# Design review: a minibinder against protein-glutamate methylesterase

The target is a bacterial protein-glutamate methylesterase.

Target sequence: MIFIGASTGGTEAIKQVLADLPASVPPVLIVQHMPEMFTGAFARRLDGLCSVKVKEAEDGESIQGGTVYIAPGHSHLSIVRSPTGLQCSLSRAEPVNRHRPSVDVLFSSAARTVGAGAVGVLLTGMGKDGARGLLEMREAGGWTIAQDHDSCVVYGMPREAALLGAACEVVTLKDVAQQILRHLGHGATRNG

Starting binder sequence: SEEEEEEIEAFLEIINNKMKKEAEEEFEKFVEKNPGLSLDEQLDVFIEFMSKMEKEFKKIFDKY

Structure prediction before any mutation:
Amino acid sequence: MIFIGASTGGTEAIKQVLADLPASVPPVLIVQHMPEMFTGAFARRLDGLCSVKVKEAEDGESIQGGTVYIAPGHSHLSIVRSPTGLQCSLSRAEPVNRHRPSVDVLFSSAARTVGAGAVGVLLTGMGKDGARGLLEMREAGGWTIAQDHDSCVVYGMPREAALLGAACEVVTLKDVAQQILRHLGHGATRNG
Amino acid sequence: SEEEEEEIEAFLEIINNKMKKEAEEEFEKFVEKNPGLSLDEQLDVFIEFMSKMEKEFKKIFDKY
């Protein structure tokens, strides 16, 4: 499963990454710091531009391959395990790092629930949201990517991740989709 | 020094948040003056306003 976080400059960065993903990609979950009135319209816009399906996440829905789930601007997005598989979970709990949705909430959920089967990606943005969660994903055996300085609009969030040792790789924006695809099943397929 | 870097980053985060809020307010004023816009058209305008703000903020950020 793939987990992406972004802020300042993120709408264009996310568009570029998703445009390079095939329709057969594992599930993708995204936090973009963005007003709630627009997260649905943003998802619909990307759905029209990409090979993958893109939608705003709904509480309790089953997570499926070939689909991107964008956190609605009013709630934290997490994943939960159920008897039938993984489900989106939305919460109106207090902001984390001054954000709701918070990238850290999504990434911490990925670390606990998916572990080594996760690929985490932290893109352009000001502040620190997502850096600690990306470290948790790496420590749980996931593969973690931070966007490089030169391709960022703002080298804040990915710089913080790199400084924490949270990033397995530092990758220029144009190559992020390729590195995601290269490391799919990193913890799962190495033994098989 | 590390203390100077932390102070600069905190200052830049404050500026970024202020500039985001200002761009959102200008967007809201634009929508009030143009009540016929669809939600998709509003998203186009919002992204344009935020992109302009992001370019200006990057110029400030790159000085430090």

All structures and outcomes here are computed rather than measured, with each change in binding reflecting how a structure prediction model rates that variant's interface.

## 1. K20->Y

The edit K20->Y, in the binder's first helix, is predicted to weaken binding relative to the starting design. The lysine hydrogen-bonds to target S7 and T8, whereas the tyrosine finds no lasting partner. Binder N16 also loses its hydrogen bond to target T8, and binder L12 and L39 part from target M126 and F38, respectively. A slender, flexible donor probably reaches these hydroxyl-bearing residues more easily than a rigid ring does. The starting design remains the running best.

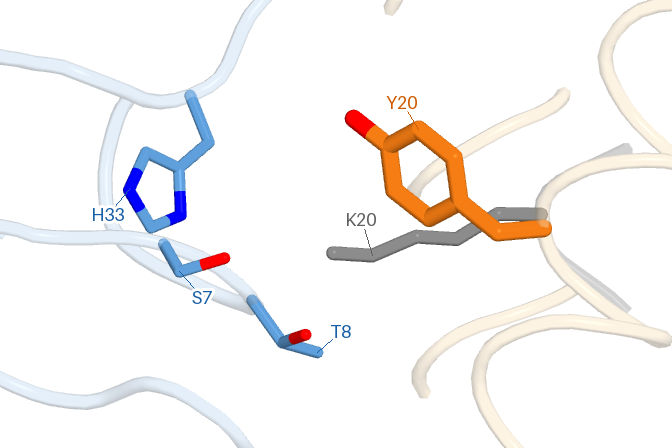
K20->Y beside target S7, T8 and H33, with the old side chain in gray, the new one in orange and target residues in blue. Here and below, any dashes link polar atoms that lie close in one sampled model; the text follows the consensus of the predictions, so the two can differ.

## 2. F27->V/D44->Q

With F27->V/D44->Q, one edit in each helix, the variant underperforms the running best in silico by a wide margin. The smaller valine still touches target F38, and the glutamine replaces a salt bridge to target R45 with a hydrogen bond and packing. Binder D40 picks up a salt bridge to that arginine, but binder E9, E13 and K20 lose their respective contacts with target R159, M126 and S7. These distant losses suggest that the first helix shifts, though neither edit can be blamed alone. Both are dropped.

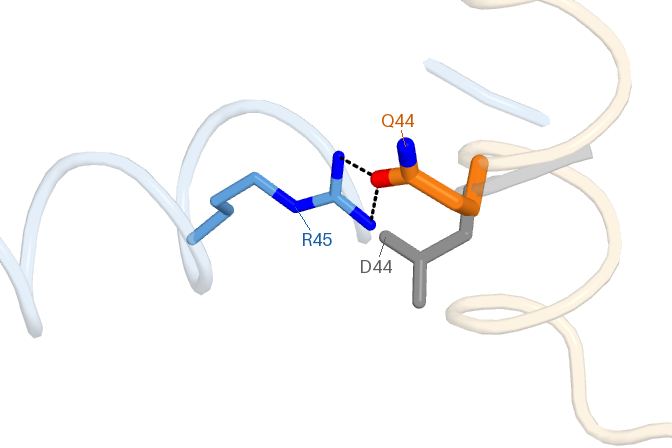
D44->Q next to target R45.

## 3. F46->M/F61->R

F46->M/F61->R replaces two aromatic residues of the second helix, and predicted binding weakens sharply. In the running best, binder F46 rests against target P35 and F38, while binder F61 covers target M126, V154 and Y155. The variant cannot be placed reliably on the target, so its contacts are unknown. Putting a charge against a largely nonpolar patch is a plausible cost, as is losing the ring at binder position 46. Neither edit is kept.

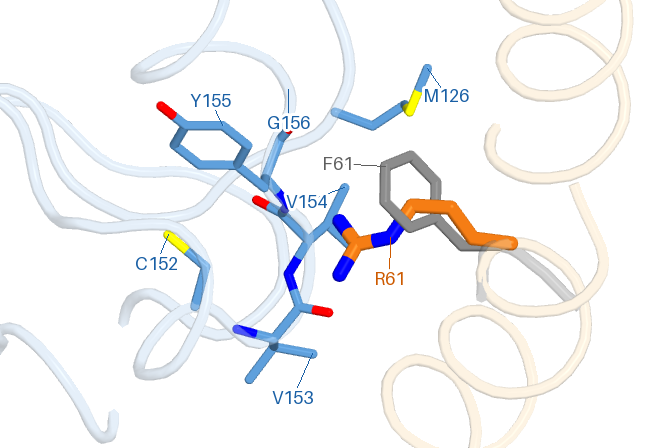
F61->R, with the variant laid onto the earlier design's pose, near target M126 and C152 through G156.

## 4. E9->W/F27->K

The first-helix pair E9->W/F27->K underperforms the running best in silico. Tryptophan gives up the glutamate's salt bridge to target R159, removes a negative charge near target E160, and lies against target M126, G156 and R159. The lysine still touches target F38, presumably as a poorer partner than phenylalanine. That substitution could mask a useful ring at binder position 9, but this variant cannot separate the effects. The starting design stays in place.

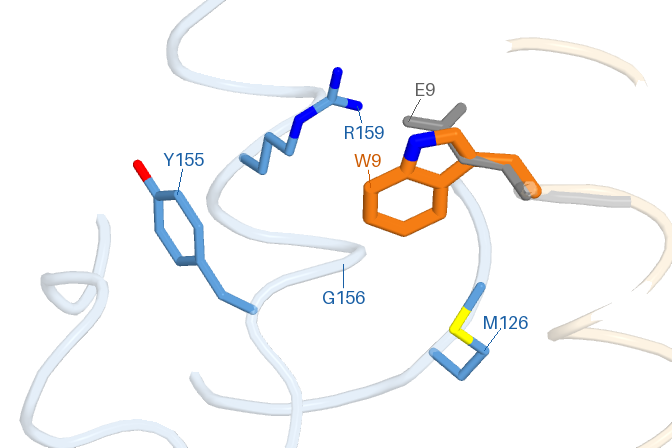
E9->W among target M126, Y155, G156 and R159.

## 5. E13->I/L43->Q

Combining edits in the first and second helices, E13->I/L43->Q is predicted to weaken binding greatly. Beforehand, binder E13 leans on target M126, and binder L43 sits against F38, A41 and R45 of a target helix. No dependable binding arrangement emerges afterward. A polar amide may be ill suited to the mostly hydrophobic surface that the leucine covers, although the isoleucine could also contribute. Both edits are discarded.

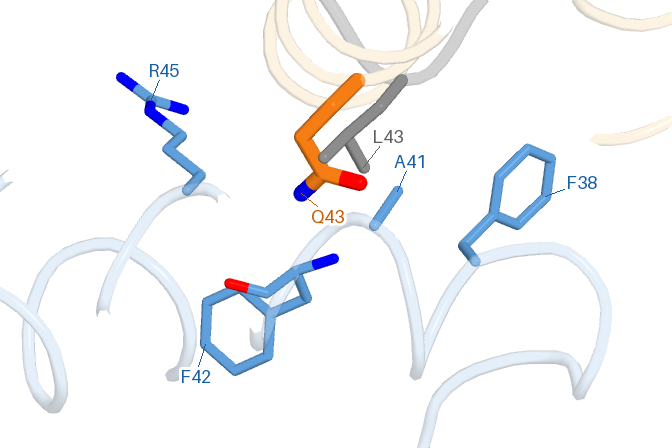
L43->Q with target F38, A41, F42 and R45.

## 6. F27->H/L43->F

F27->H/L43->F, again one edit per helix, outperforms the running best in silico. Histidine preserves the contact with target F38. Phenylalanine keeps the leucine's partners and reaches further, to target M34 and F42. Binder I47 now meets target T11, while binder L39 leaves target A41 and binder D40 loses a backbone hydrogen bond to target R45. Fuller occupation of a hydrophobic pocket is the likely benefit, although the histidine's share is unresolved. Both edits enter the running best.

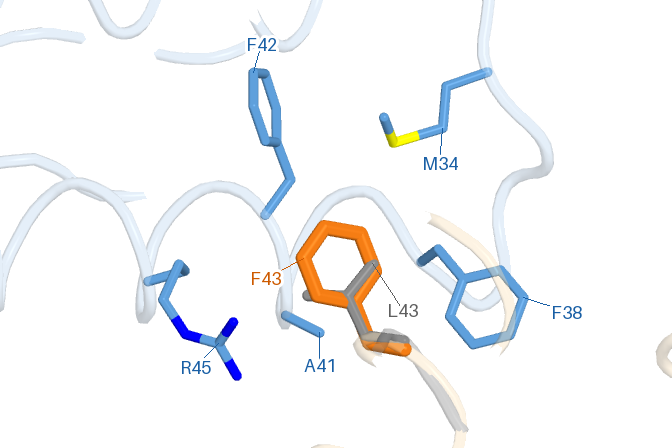
L43->F amid target M34, F38, A41, F42 and R45.

## 7. F43->I

Changing the same second-helix position alone, F43->I, weakens predicted binding. Isoleucine retains target F38 and A41 but falls short of M34, F42 and R45. Nearby, binder L39 and Q42 both lose touch with target F38. This single edit supports the inference that hydrophobic character is not enough here: the pocket seems to reward the reach and flat face of a ring. The running best keeps F43.

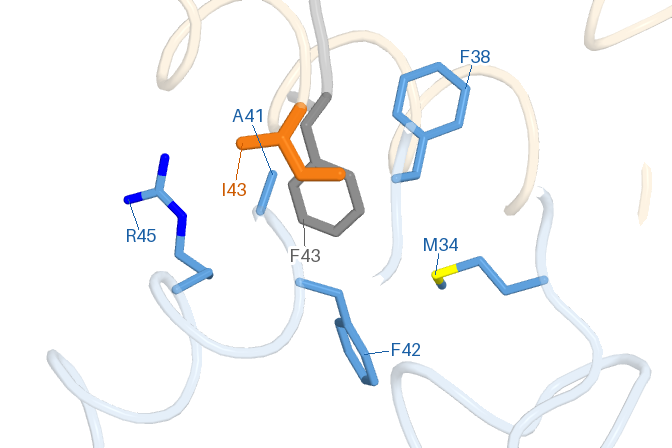
F43->I facing target M34, F38, A41, F42 and R45.

## 8. E9->Y

On its own, the first-helix edit E9->Y is predicted to strengthen binding. The glutamate pairs with target R159 but also lies close to the like-charged target E160. Tyrosine instead rests against target M126 and R159, and binder E5 gains packing with that arginine. Binder E6 now approaches target E160, so added packing may explain more than relief of repulsion does. The result also hints that F27->K is the liability in variant 4, although tryptophan and tyrosine need not behave alike. Y9 joins the running best.

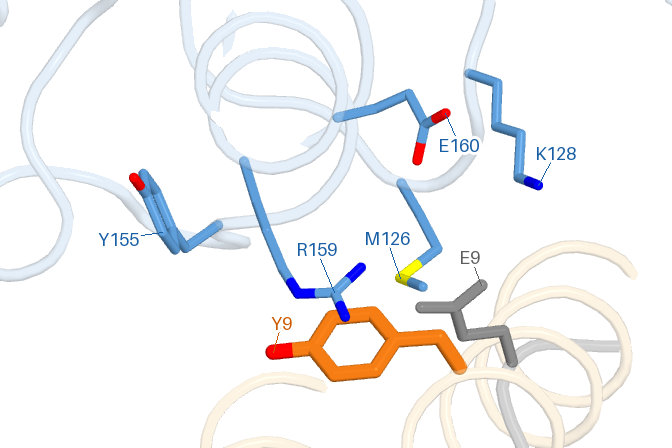
E9->Y near target M126, K128, Y155, R159 and E160.

## 9. E2->P/F61->Q

The variant E2->P/F61->Q, edited near both ends of the binder, outperforms the running best in silico. Binder position 2 has no persistent target contact before or after. At position 61, packing against target M126, V154 and Y155 gives way to hydrogen bonds with the backbone of target V153 and Y155. Along the same stretch, binder K58 gains a hydrogen bond to the target D150 backbone and binder E54 meets target V153.

Further away, binder L39 reaches target M37, while binder E6, L12 and N16 lose their respective links to target K128, M126 and T8. An amide can both donate and accept hydrogen bonds, which plausibly suits the loop's exposed backbone, but an indirect effect of the proline cannot be excluded. Both edits are carried forward.

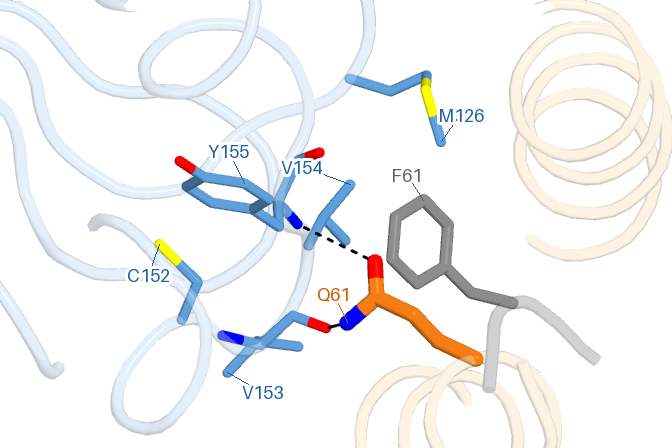
F61->Q alongside target M126 and C152 through Y155.

## 10. I47->L

I47->L, midway along the second helix, leaves predicted binding essentially unchanged. Leucine maintains the contact with target T11 and adds one with target R45. Binder F43 also regains target M34, a contact that comes and goes between designs. The two similarly sized aliphatic residues appear interchangeable here, and the extra contacts bring no evident benefit. The running best retains I47.

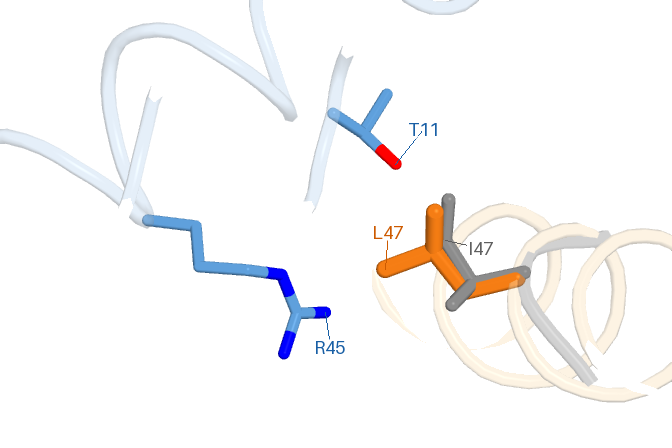
I47->L with target T11 and R45.

## 11. F43->W/Q61->A

Together, the second-helix edits F43->W/Q61->A underperform the running best in silico. Tryptophan holds all of the phenylalanine's partners and also touches target M34. Alanine cannot make the glutamine's hydrogen bonds to the backbone of target V153 and Y155, and binder F57 slips off target M126. The visible losses center on the alanine's end of the helix, making it the likelier cause, though tryptophan could also be too bulky. Neither edit is adopted.

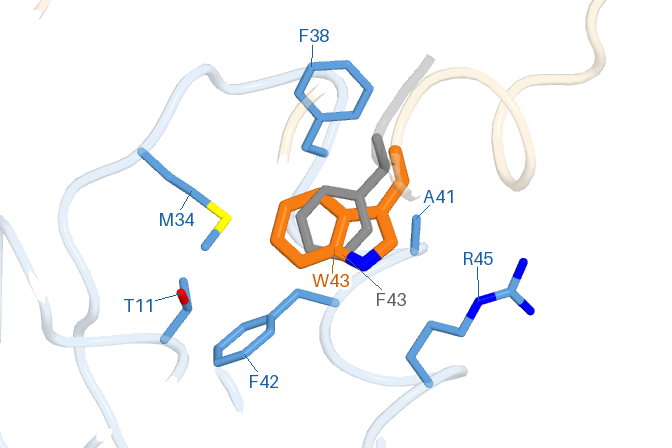
F43->W among target T11, M34, F38, A41, F42 and R45.

## 12. F43->Y

With F43->Y, the variant performs about as well as the running best in silico. Tyrosine lies against target F38, A41, F42 and R45 just as phenylalanine does, and its hydroxyl makes no new hydrogen bond to the target. Set beside the isoleucine result, this suggests that the shared ring does the work and the hydroxyl is merely tolerated. Binder F43 stays.

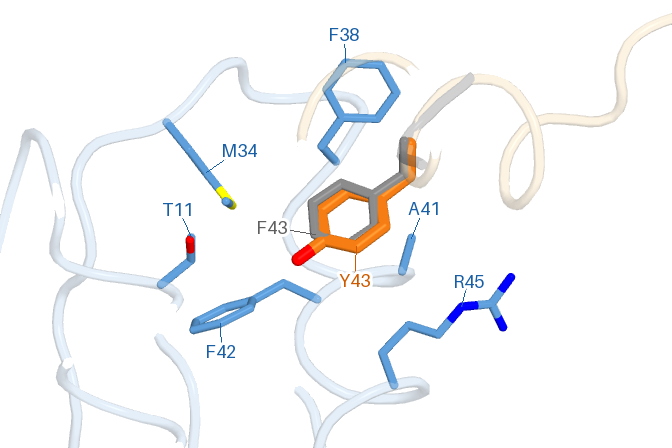
F43->Y beside target T11, M34, F38, A41, F42 and R45.

## 13. D40->V/E54->Y

D40->V/E54->Y removes two acidic residues from the second helix and is predicted to weaken binding. In the running best, binder D40 forms a salt bridge with target R44, whereas valine only grazes target R45. Tyrosine preserves the packing of binder E54 against target T8, G9 and V153 but lacks its hydrogen bond to the G9 backbone. Binder L39 also loses target M37. Each edit sacrifices a polar interaction, so either could be responsible, and both acidic residues are retained.

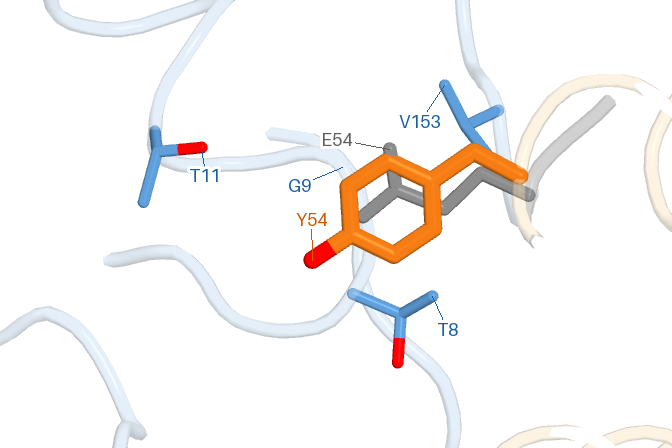
E54->Y near target T8, G9, T11 and V153.

## 14. N16->H

After N16->H in the first helix, predicted binding is stronger than in the running best. By this stage the asparagine touches only target M126, having lost its earlier hydrogen bond to target T8. Histidine keeps the methionine contact, restores that bond and also packs against the threonine. A ring with polar nitrogens seems well matched to a site that offers both a hydroxyl and nonpolar surface. H16 becomes part of the running best.

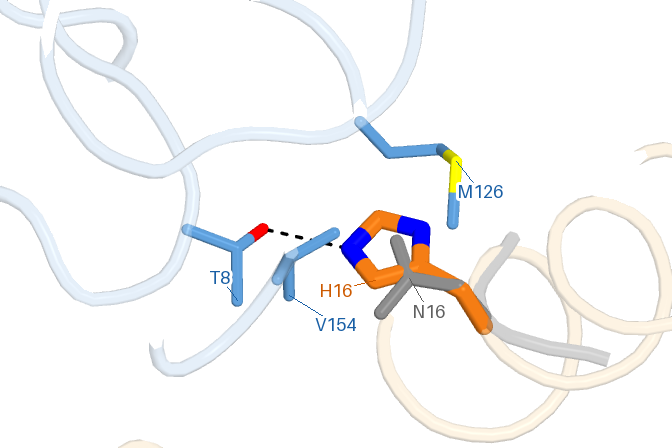
N16->H with target T8, M126 and V154.

## 15. D44->N

The second-helix edit D44->N makes no appreciable difference in silico. Asparagine has nearly the aspartate's shape but no charge, and the salt bridge to target R45 fades to a glancing contact. Binder F43 meanwhile picks up target M34. The salt bridge appears dispensable in this design, perhaps because water competes for the charged groups. That casts some suspicion on F27->V in variant 2, although both the background and the amide differ there. Binder D44 is kept.

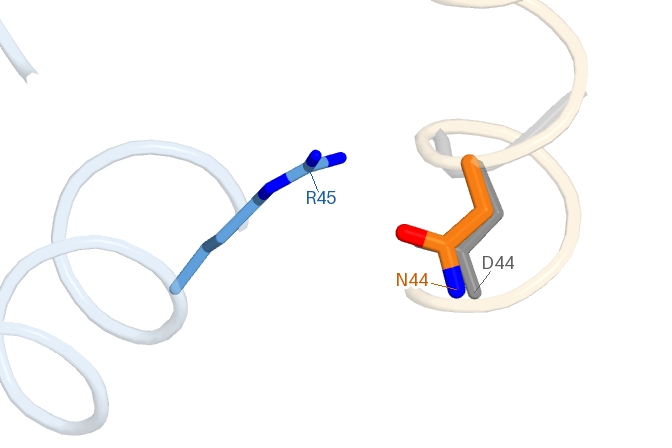
D44->N opposite target R45.

## 16. E54->I

E54->I, also in the second helix, underperforms the running best in silico. Isoleucine still touches target T8 and V153 but loses target G9, including the backbone hydrogen bond. Binder K58 lets go of the backbone of target D150 and C152, and binder L39 leaves target M37. Tyrosine and isoleucine both forfeit the bond to target G9, suggesting that the glutamate anchors this part of the helix in a way that packing cannot replace. The edit is dropped.

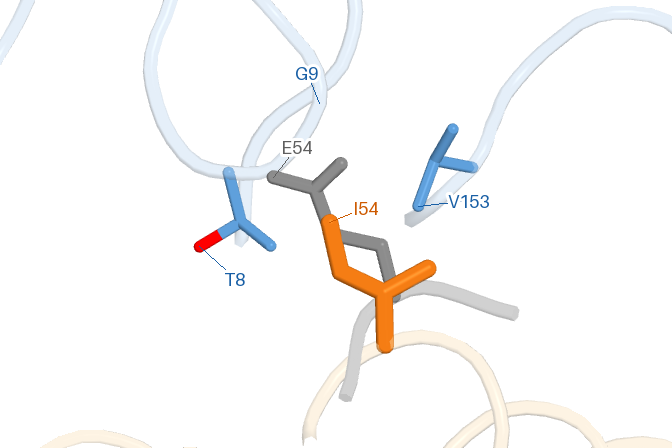
E54->I next to target T8, G9 and V153.

## 17. F57->R/Q61->I

Near the end of the second helix, F57->R/Q61->I is predicted to weaken binding severely. Arginine keeps the phenylalanine's contact with target V154 and bonds to the target V153 backbone, but gives up target M126. Isoleucine makes none of the glutamine's contacts with the loop. Binder K58 loses its bonds to target D150 and C152, and binder E54 its packing against target G9, although binder F43 gains target M34. Exchanging polar and nonpolar character at these neighboring sites probably disrupts their joint fit, with each edit's share unknown. The running best is unchanged.

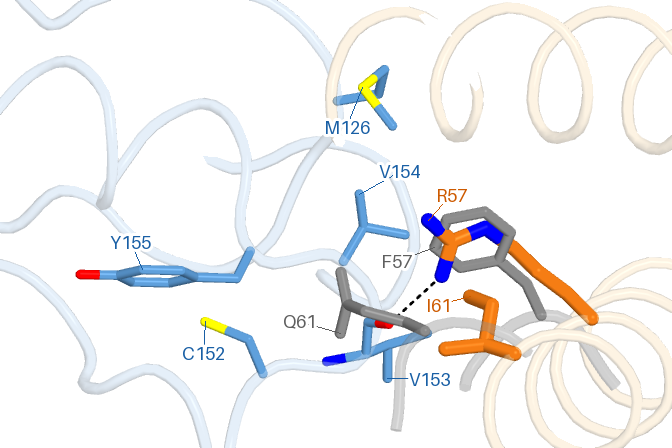
F57->R/Q61->I alongside target M126 and C152 through Y155.

## 18. E5->Q/Y9->F

The first-helix pair E5->Q/Y9->F comes out roughly level with the running best in silico. Glutamine only brushes target R159, where the glutamate packs and forms a salt bridge. Phenylalanine stays against that arginine and trades target Y155 for M126 and G156, while binder F57 loses target M126. Neither the charge nor the hydroxyl looks essential, though opposing effects could cancel. Neither edit is carried forward.

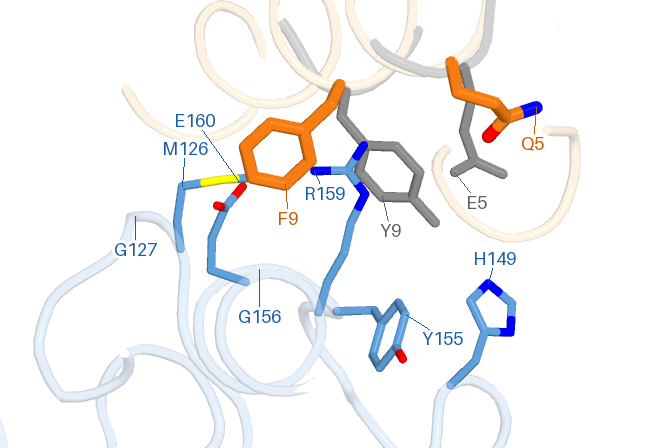
E5->Q/Y9->F near target M126, Y155, G156, R159 and E160.

## The overall best design

Variant 14 is the overall best. It carries E2->P/E9->Y/N16->H/F27->H/L43->F/F61->Q and far outperforms the starting design in silico, with a confidently predicted interface.

Final binder sequence: SPEEEEEIYAFLEIIHNKMKKEAEEEHEKFVEKNPGLSLDEQFDVFIEFMSKMEKEFKKIQDKY

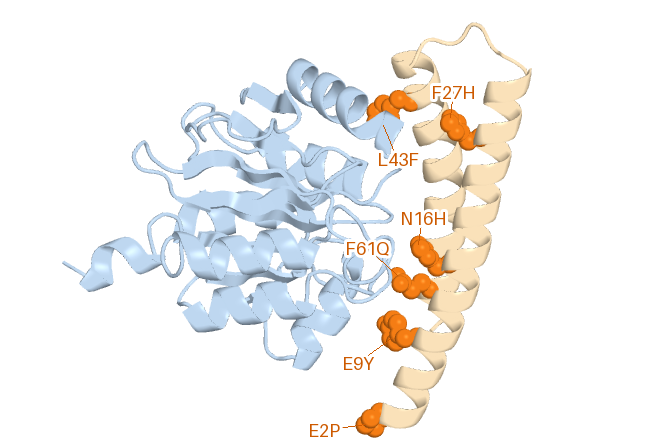
The whole final complex, with the target in pale blue, the binder in pale orange and side chains that differ from the start as orange spheres.

## What this target wants from a binder

At the target's hydrophobic patch around F38, A41 and F42, the predictions favor an aromatic residue at binder position 43, with phenylalanine and tyrosine about equal. Binder H27, L39, Q42 and F46 surround target F38, and either isoleucine or leucine at binder position 47 serves against target T11.

Along the first helix, they favor a ring at position 9 against target R159, and histidine at position 16 spanning target T8 and M126. Single edits support both choices, as well as keeping lysine over tyrosine at position 20 in the starting design.

Where the target exposes backbone, at G9 and from D150 to Y155, the predictions favor long polar side chains: binder E54, K58 and Q61, with the nonpolar F57 alongside covering target M126 and V154. Of these positions, only 54 is tested alone.

The clearest things to avoid are isoleucine in place of the ring at binder position 43 and loss of the hydrogen bond at position 54. Paired edits also caution against glutamine at 43, arginine at 57 or 61, alanine or isoleucine at 61, and valine or lysine at 27. The salt bridges from binder positions 5, 9 and 44 appear more negotiable than well-fitted rings and hydrogen bonds to the target's backbone.